Minibinder mutations against a VapC family toxin

The target was a bacterial VapC family toxin from a type II toxin-antitoxin system.

Target sequence: MIILDTHTLIWFIMNDVKLSNNAKKLVVSSEAVFVSVATLWEIAIKMSIGKLSLDGDFDDLFPAQLLANELKVLPIHVDHLSQVSQLPLHHRDPFDRLIIAQGMVENMPIISRDAAFDAYPVKRIW

Starting binder: RVAITFEVMLKFIKIFKKKVKKRKNSSDGKSEEEIMDELEELAKEFFDYMMSVAIDEAKEEKKKQ

Predicted complex (target, then binder):
């Protein structure tokens, strides 16, 4: 079981070259690939603000992309929130902090290019 | 194990979208980029607030038990 960070999901659905070949292979071949509700929130918000432009509205695009690629939505549990409250302030982005906490609690490797995740006891793969 | 589901998150996104529309319709001399940066910081604060509400709800459930 693996979890994608926000940029990984965006680059995957856009077929962007910034997605590493290793990350792309893992997303396609893994039995269970998770996307956090926090990632979906961040994407929807950035699209509404105008900081992210994708081909289509969030409400149409993401249910279709999750289904087509067999991506599972990881909801936010109280255990995840409790873990976030205990994280050292090495990384300050609240969306990334929640994804890190979820990776720790659920023992899931995180697919991310961001080496800042390595400050925490979580497995990052790129 | 109270959770924030995708459906609950969508409700809060709708509230935030209304705030974005209202802010972008406000004339105050700021550039579009400055307004987008302001809204991004507000979005992070709103997300943190929602997480704190979810924690508080979990604490209240524990007291009932």
């Amino acid at each position: 079981m693996i979890i994608l960070d926000t940029h990984t999901l965006i680059w995957f659905i856009m077929n962007d070259v910034k997605l590493s070949n290793n990350a792309k292979k893992l997303v396609v071949s893994s039995e269970a690939v998770f996307v956090s509700v926090a990632t979906l929130w961040e994407i929807a918000i950035k699209m509404s603000i105008g900081k992210l432009s994708l081909d289509g509205d969030f409400d149409d695009l993401f249910p279709a992309q999750l289904l087509a690629n067999e991506l599972k939505v990881l909801p936010i549990h109280v255990d995840h929130l409790s873990q976030v409250s205990q994280l050292p302030l090495h990384h300050r982005d609240p969306f990334d902090r929640l994804i890190i906490a979820q990776g720790m609690v659920e023992n899931m490797p995180i697919i991310s290019r961001d080496a800042a995740f390595d400050a925490y006891p979580v497995k990052r793969i790129w | 194990r109270v959770a924030i589901t995708f459906e609950v998150m969508l409700k809060f996104i709708k509230i935030f979208k209304k705030k974005v529309k209202k802010r972008k319709n406000s004339s105050d001399g700021k550039s579009e980029e400055e307004i987008m940066d302001e809204l991004e910081e507000l979005a992070k604060e709103f997300f943190d607030y929602m997480m704190s509400v979810a924690i508080d709800e979990a604490k209240e459930e524990k007291k009932k038990q």

All structures and binding outcomes here were computed, and none came from measurement.

In trial 1, Leu10Met and Phe47Tyr together were predicted to be severely damaging relative to the starting binder, the initial reference. Leu10 in helix 1 had only grazed target Phe58 and Asp59, whereas Phe47 in helix 2 had nestled among target Ala38, Trp41, Pro94, Phe95 and Leu98. The variant could not be placed reliably, so its contacts offered no explanation.

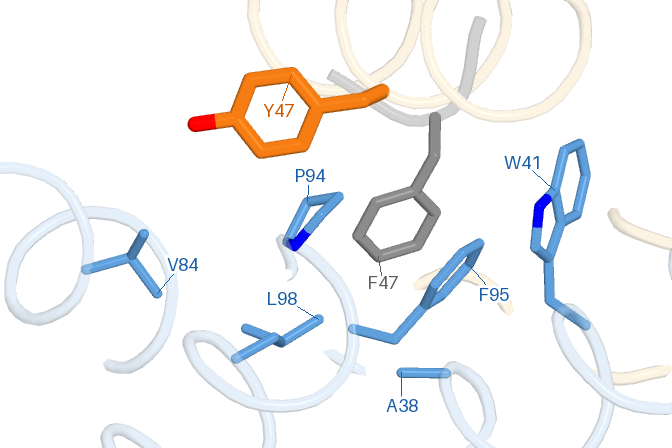
Phe47Tyr overlaid on the earlier design's pose near target Trp41, Pro94 and Phe95, with the old side chain gray, the new one orange and target residues blue. Only one of the repeated predictions is pictured each time, with dashes for its possible hydrogen bonds; a bond that most other predictions lack is treated as absent in the text.

Trial 2 made Phe12Leu in helix 1, which was expected to reduce affinity. Both side chains lay against target Trp41, but leucine probably covered the indole less well than an aromatic ring did. Binder Met51 also lost contact with target Ile76.

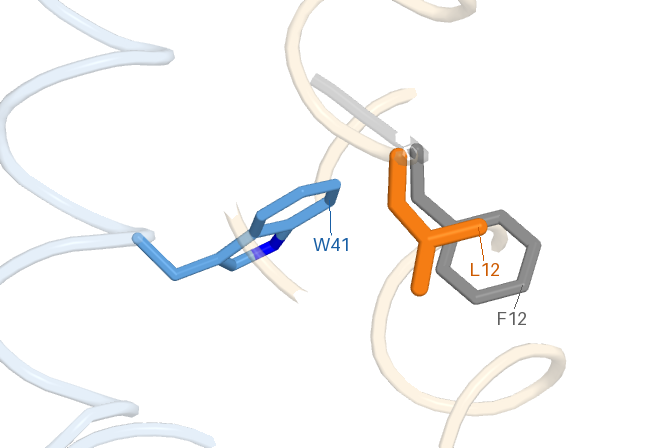
Phe12Leu beside target Trp41.

Trial 3 combined Thr5Asp and Phe46Ala, a pair predicted to be advantageous, and the variant became the reference. Binder position 5, in the N-terminal loop, only brushed target Val37 and Pro75 before and after. Ala46 in helix 2 gave up the phenylalanine's contact with target Trp41, while binder Val2 and Met51 gained target Pro75 and Leu98, respectively. Removing a bulky ring may have let the binder settle differently, but neither mutation was tested alone.

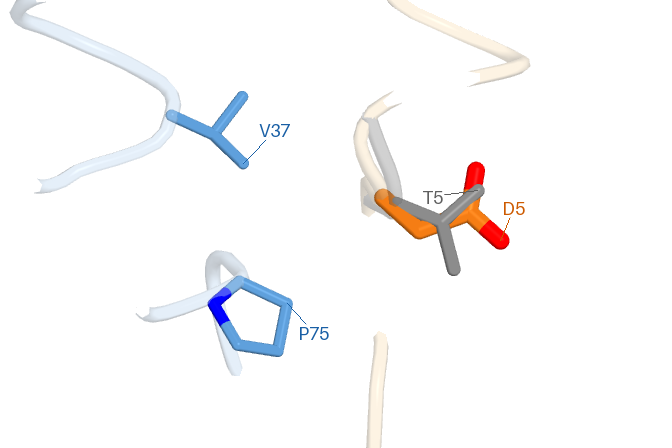
Thr5Asp near target Val37 and Pro75.

For Phe47Tyr alone, in trial 4, the expectation was a large reduction in affinity. The tyrosine kept most of the ring's neighbours and hydrogen-bonded to the backbone of target Pro94, but lost target Ala38. The new bond apparently did not repay the cost of fitting a hydroxyl into a hydrophobic pocket.

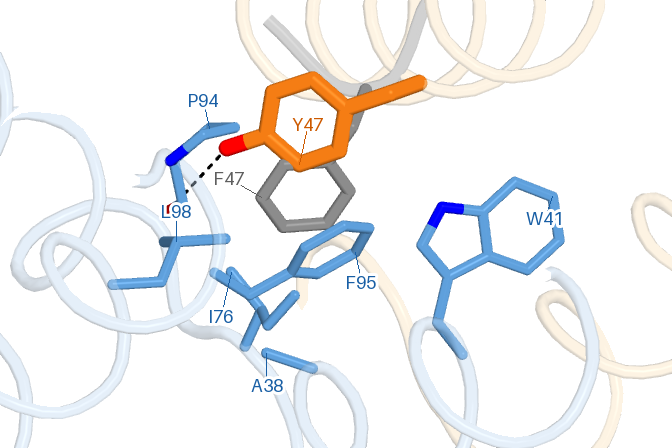
Phe47Tyr among target Ala38, Trp41, Pro94, Phe95 and Leu98.

Ala3Lys and Ala58Leu, in trial 5, were predicted to be damaging. Lys3 rested on target Pro75 and His77 but lacked the alanine's backbone hydrogen bond to target Ile76. Binder Arg1 traded its backbone bond to target Val78 for salt bridges with target Asp79 and Glu106. Position 58 in helix 2 touched target Val78 either way, so disturbed backbone pairing was a plausible cause.

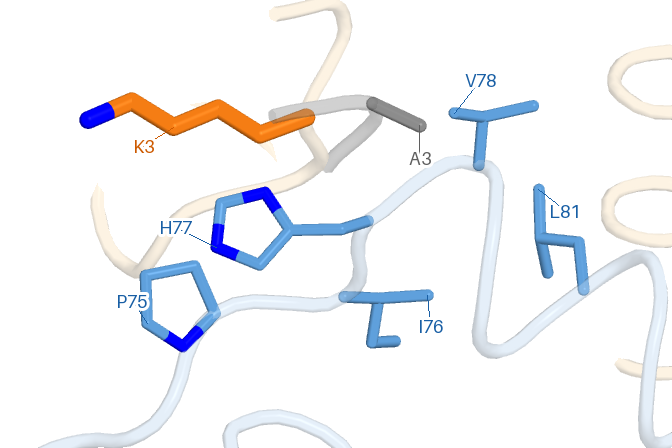
Ala3Lys beside target Pro75, Ile76 and His77.

Trial 6 introduced Phe12Ile, and affinity was expected to fall. Like leucine, isoleucine still reached target Trp41, which again suggested that an aliphatic side chain was a poor substitute for the flat ring.

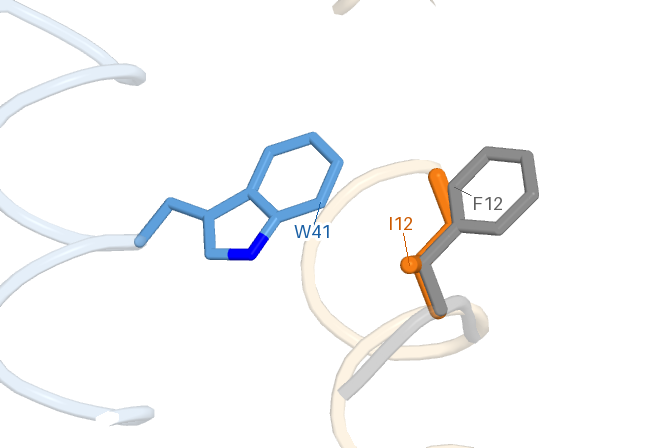
Phe12Ile beside target Trp41.

In trial 7, the reversion Asp5Thr together with Phe6Asn was predicted to be highly damaging. Thr5 made no lasting target contact. At the start of helix 1, Phe6 had leaned on target Leu40, whereas the small, polar Asn6 merely skimmed target Val37. Losing that hydrophobic contact probably mattered, although the two effects were not separated.

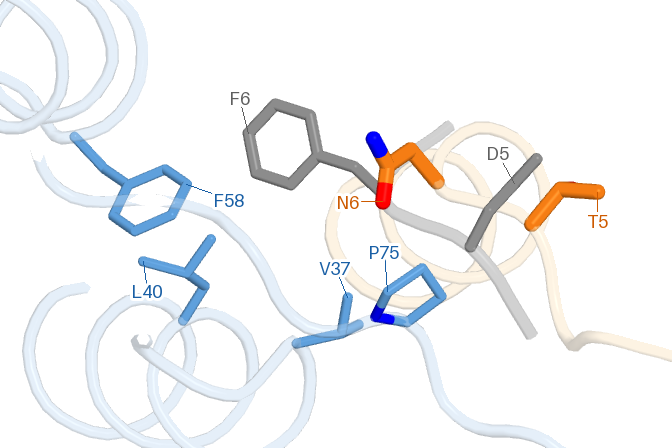
Phe6Asn and Asp5Thr near target Val37, Leu40 and Pro75.

Trial 8 paired Lys44Ser with Ala54Glu, both in helix 2, and was expected to reduce affinity sharply. Lys44 had formed a salt bridge with target Asp93 and lain against target Pro94, and the short serine did neither. Position 54 stayed at the fringe of target Leu81, so the lost lysine contacts seemed the likelier cause.

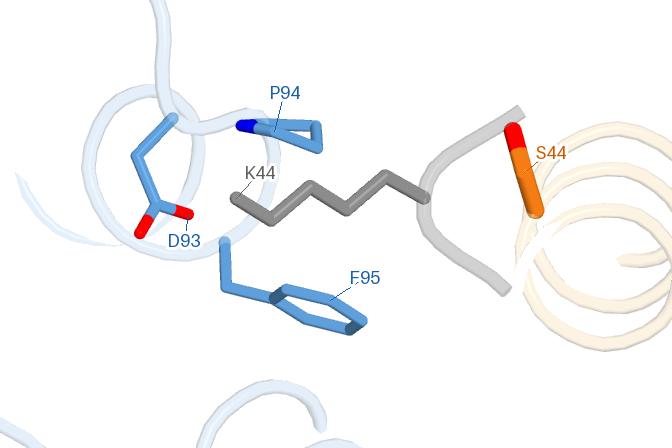
Lys44Ser near target Asp93, Pro94 and Phe95.

Phe6Glu and Phe16Arg, the helix 1 mutations of trial 9, were predicted to be very damaging. Phe6 had covered target Leu40, and Phe16 had covered target Ile45 and Ile49. No dependable binding pose emerged, but charged groups would generally be poor partners for such nonpolar surfaces.

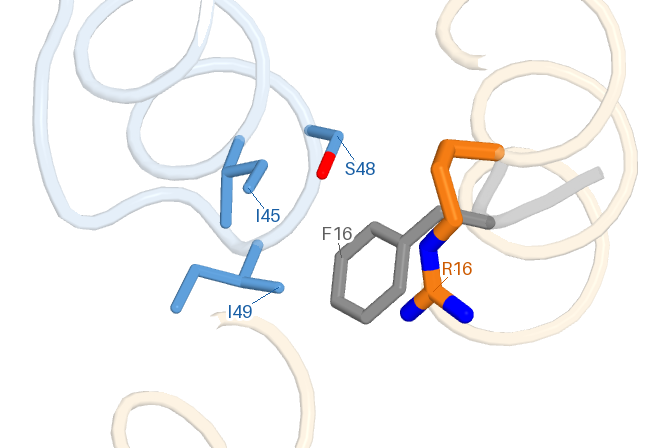
Phe16Arg near target Ile45, Ser48 and Ile49.

Trial 10 tested Lys44Asp, for which a steep drop in affinity was expected. The aspartate held on to neither target Asp93 nor Pro94. It was much shorter than lysine, and its charge would tend to repel the former salt-bridge partner.

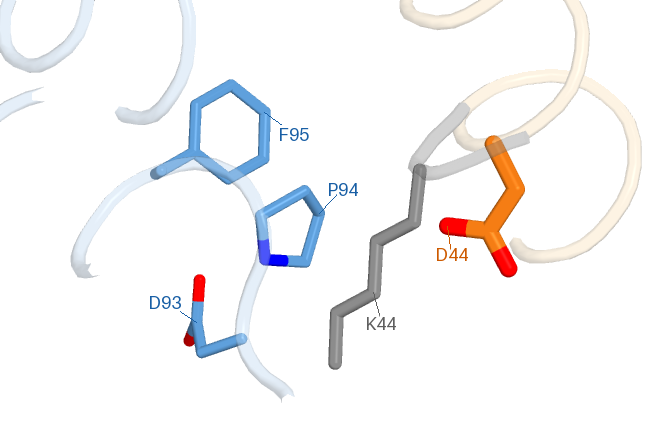
Lys44Asp near target Asp93, Pro94 and Phe95.

In trial 11, Arg1Tyr was predicted to be damaging. The binder's first residue kept its backbone hydrogen bond and packing with target Val78, so local contacts did not explain the result. Farther away, the salt bridge between binder Lys44 and target Asp93 disappeared, as did some hydrophobic packing.

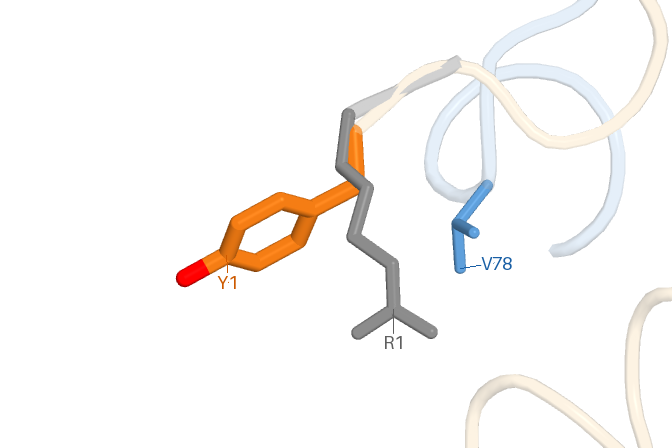
Arg1Tyr beside target Val78.

Lys44Val, in trial 12, was expected to reduce affinity greatly. Valine preserved the contact with target Pro94 but could not form the salt bridge with target Asp93. Taken with the serine and aspartate variants, this suggested that the position needed lysine's reach and positive charge.

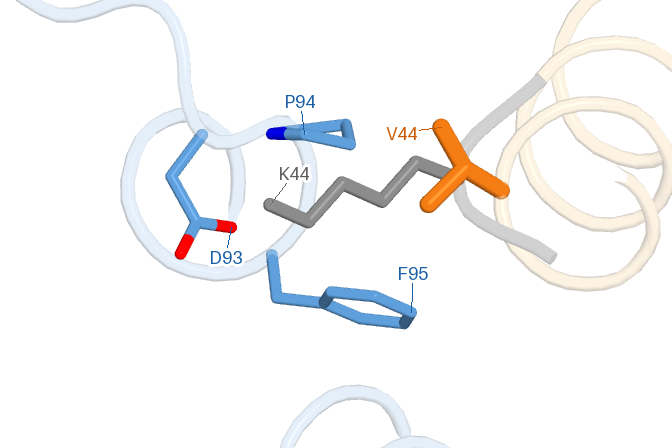
Lys44Val near target Asp93, Pro94 and Phe95.

Trial 13 made Ile4Leu in the N-terminal loop, which was expected to enhance affinity, and this variant became the reference. Leucine kept the backbone hydrogen bond and packing with target Ile76 but no longer touched target Trp41. Binder Ala3, Phe12 and Phe16 picked up target Val78, Ile45 and Ser48, respectively, while other helix 1 contacts lapsed. Moving the side chain's branch away from the backbone may have allowed a better overall fit.

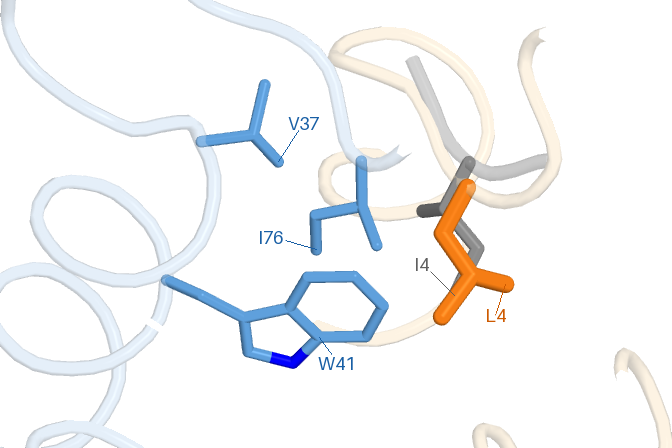
Ile4Leu among target Val37, Trp41 and Ile76.

Trial 14 applied Phe47Tyr to this reference, and the prediction was severe damage. The phenylalanine had touched target Trp41, Ile76, Pro94, Phe95 and Leu98, of which tyrosine retained only Pro94 and Phe95. Binder Phe6 gained target Leu66 and Val73, suggesting that the binder had shifted because the pocket did not accommodate the hydroxyl.

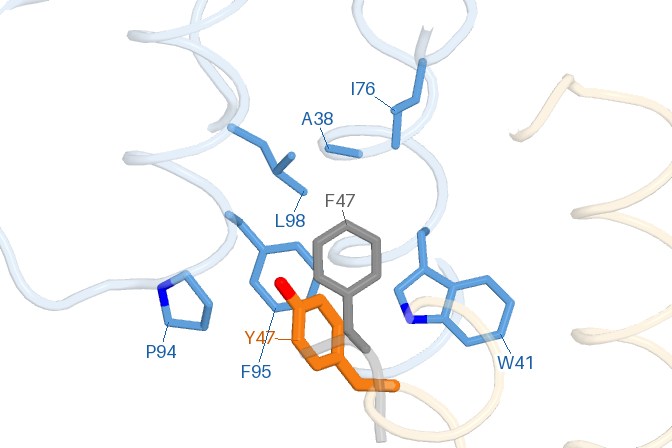
Phe47Tyr among target Trp41, Ile76, Pro94, Phe95 and Leu98.

In trial 15, Ile13Asn with Phe47Tyr was expected to reduce affinity substantially. Asn13 in helix 1 exchanged the isoleucine's packing on target Ala44 and Ile45 for contact with target Trp41 and a hydrogen bond to target Asp59. Tyr47 bonded to the backbone of target Pro94 but lost target Trp41, Ile76 and Leu98. The tyrosine alone could have accounted for an outcome of this size.

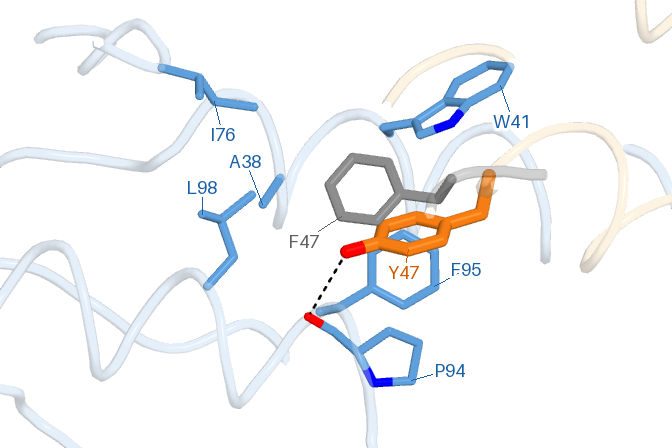
Phe47Tyr near target Trp41, Pro94, Phe95 and Leu98.

Leu10Met and Phe12Leu, combined in trial 16, were predicted to be strongly damaging. Met10 reached target Phe58 and Asp59, where the leucine had made only glancing contact. Leu12 kept target Trp41 but lost target Ile45, as did binder Ile13. This fitted a preference for phenylalanine at position 12, though the methionine's share remained unknown.

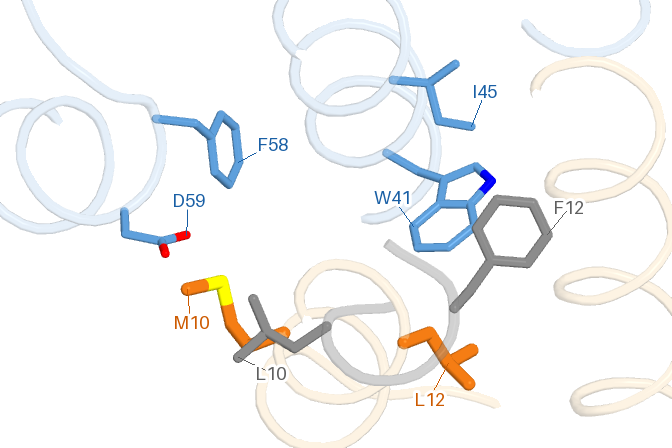
Phe12Leu and Leu10Met near target Trp41, Ile45, Phe58 and Asp59.

Trial 17 joined Ile13Asn with Met51Leu and was expected to reduce affinity. Asn13 hydrogen-bonded to target Ser48 and Asp59 instead of packing on target Ala44 and Ile45. Leu51 in helix 2 kept target Leu81 and added target Leu98. The new polar bonds may have been a poor exchange for hydrophobic packing, but neither mutation was isolated.

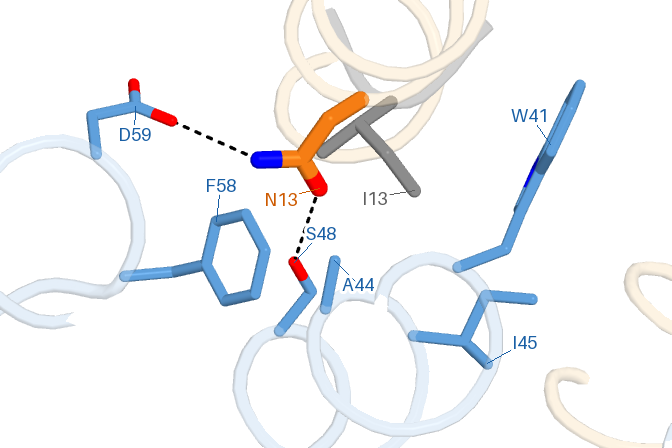
Ile13Asn near target Ala44, Ile45, Ser48 and Asp59.

The best design was the trial 13 variant, carrying Ile4Leu, Thr5Asp and Phe46Ala. Its interface was modelled with confidence, and its affinity was expected to be greatly enhanced over that of the starting binder.

Final binder: RVALDFEVMLKFIKIFKKKVKKRKNSSDGKSEEEIMDELEELAKEAFDYMMSVAIDEAKEEKKKQ

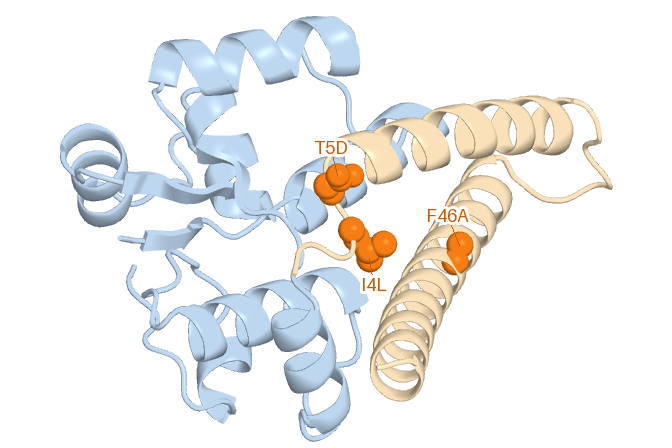
The final complex, with the target pale blue, the binder pale orange and the side chains that differ from the start as orange spheres.

The predictions favored a binder that covered the target's hydrophobic surface with nonpolar side chains. Binder position 47 called for phenylalanine in the pocket formed by target Trp41, Ile76, Pro94, Phe95 and Leu98, and position 12 for phenylalanine against target Trp41 and Ile45. Binder Phe6, Ile13 and Phe16 extended this cover over target Leu40, Ala44, Ile45 and Ile49, although they were changed only alongside other mutations. Position 44 needed a long, positive side chain to reach target Asp93. The N-terminal loop did best with Arg1 and Leu4, and with its backbone paired to target Ile76 and Val78. A ring at position 46 was dispensable, at least alongside Asp5.

The changes to avoid, on these predictions, were tyrosine at binder position 47 or 1, leucine or isoleucine at 12, short or acidic side chains at 44, and probably polar or charged ones at 6, 13 and 16. New hydrogen bonds and salt bridges did not rescue variants that had lost hydrophobic packing or backbone pairing.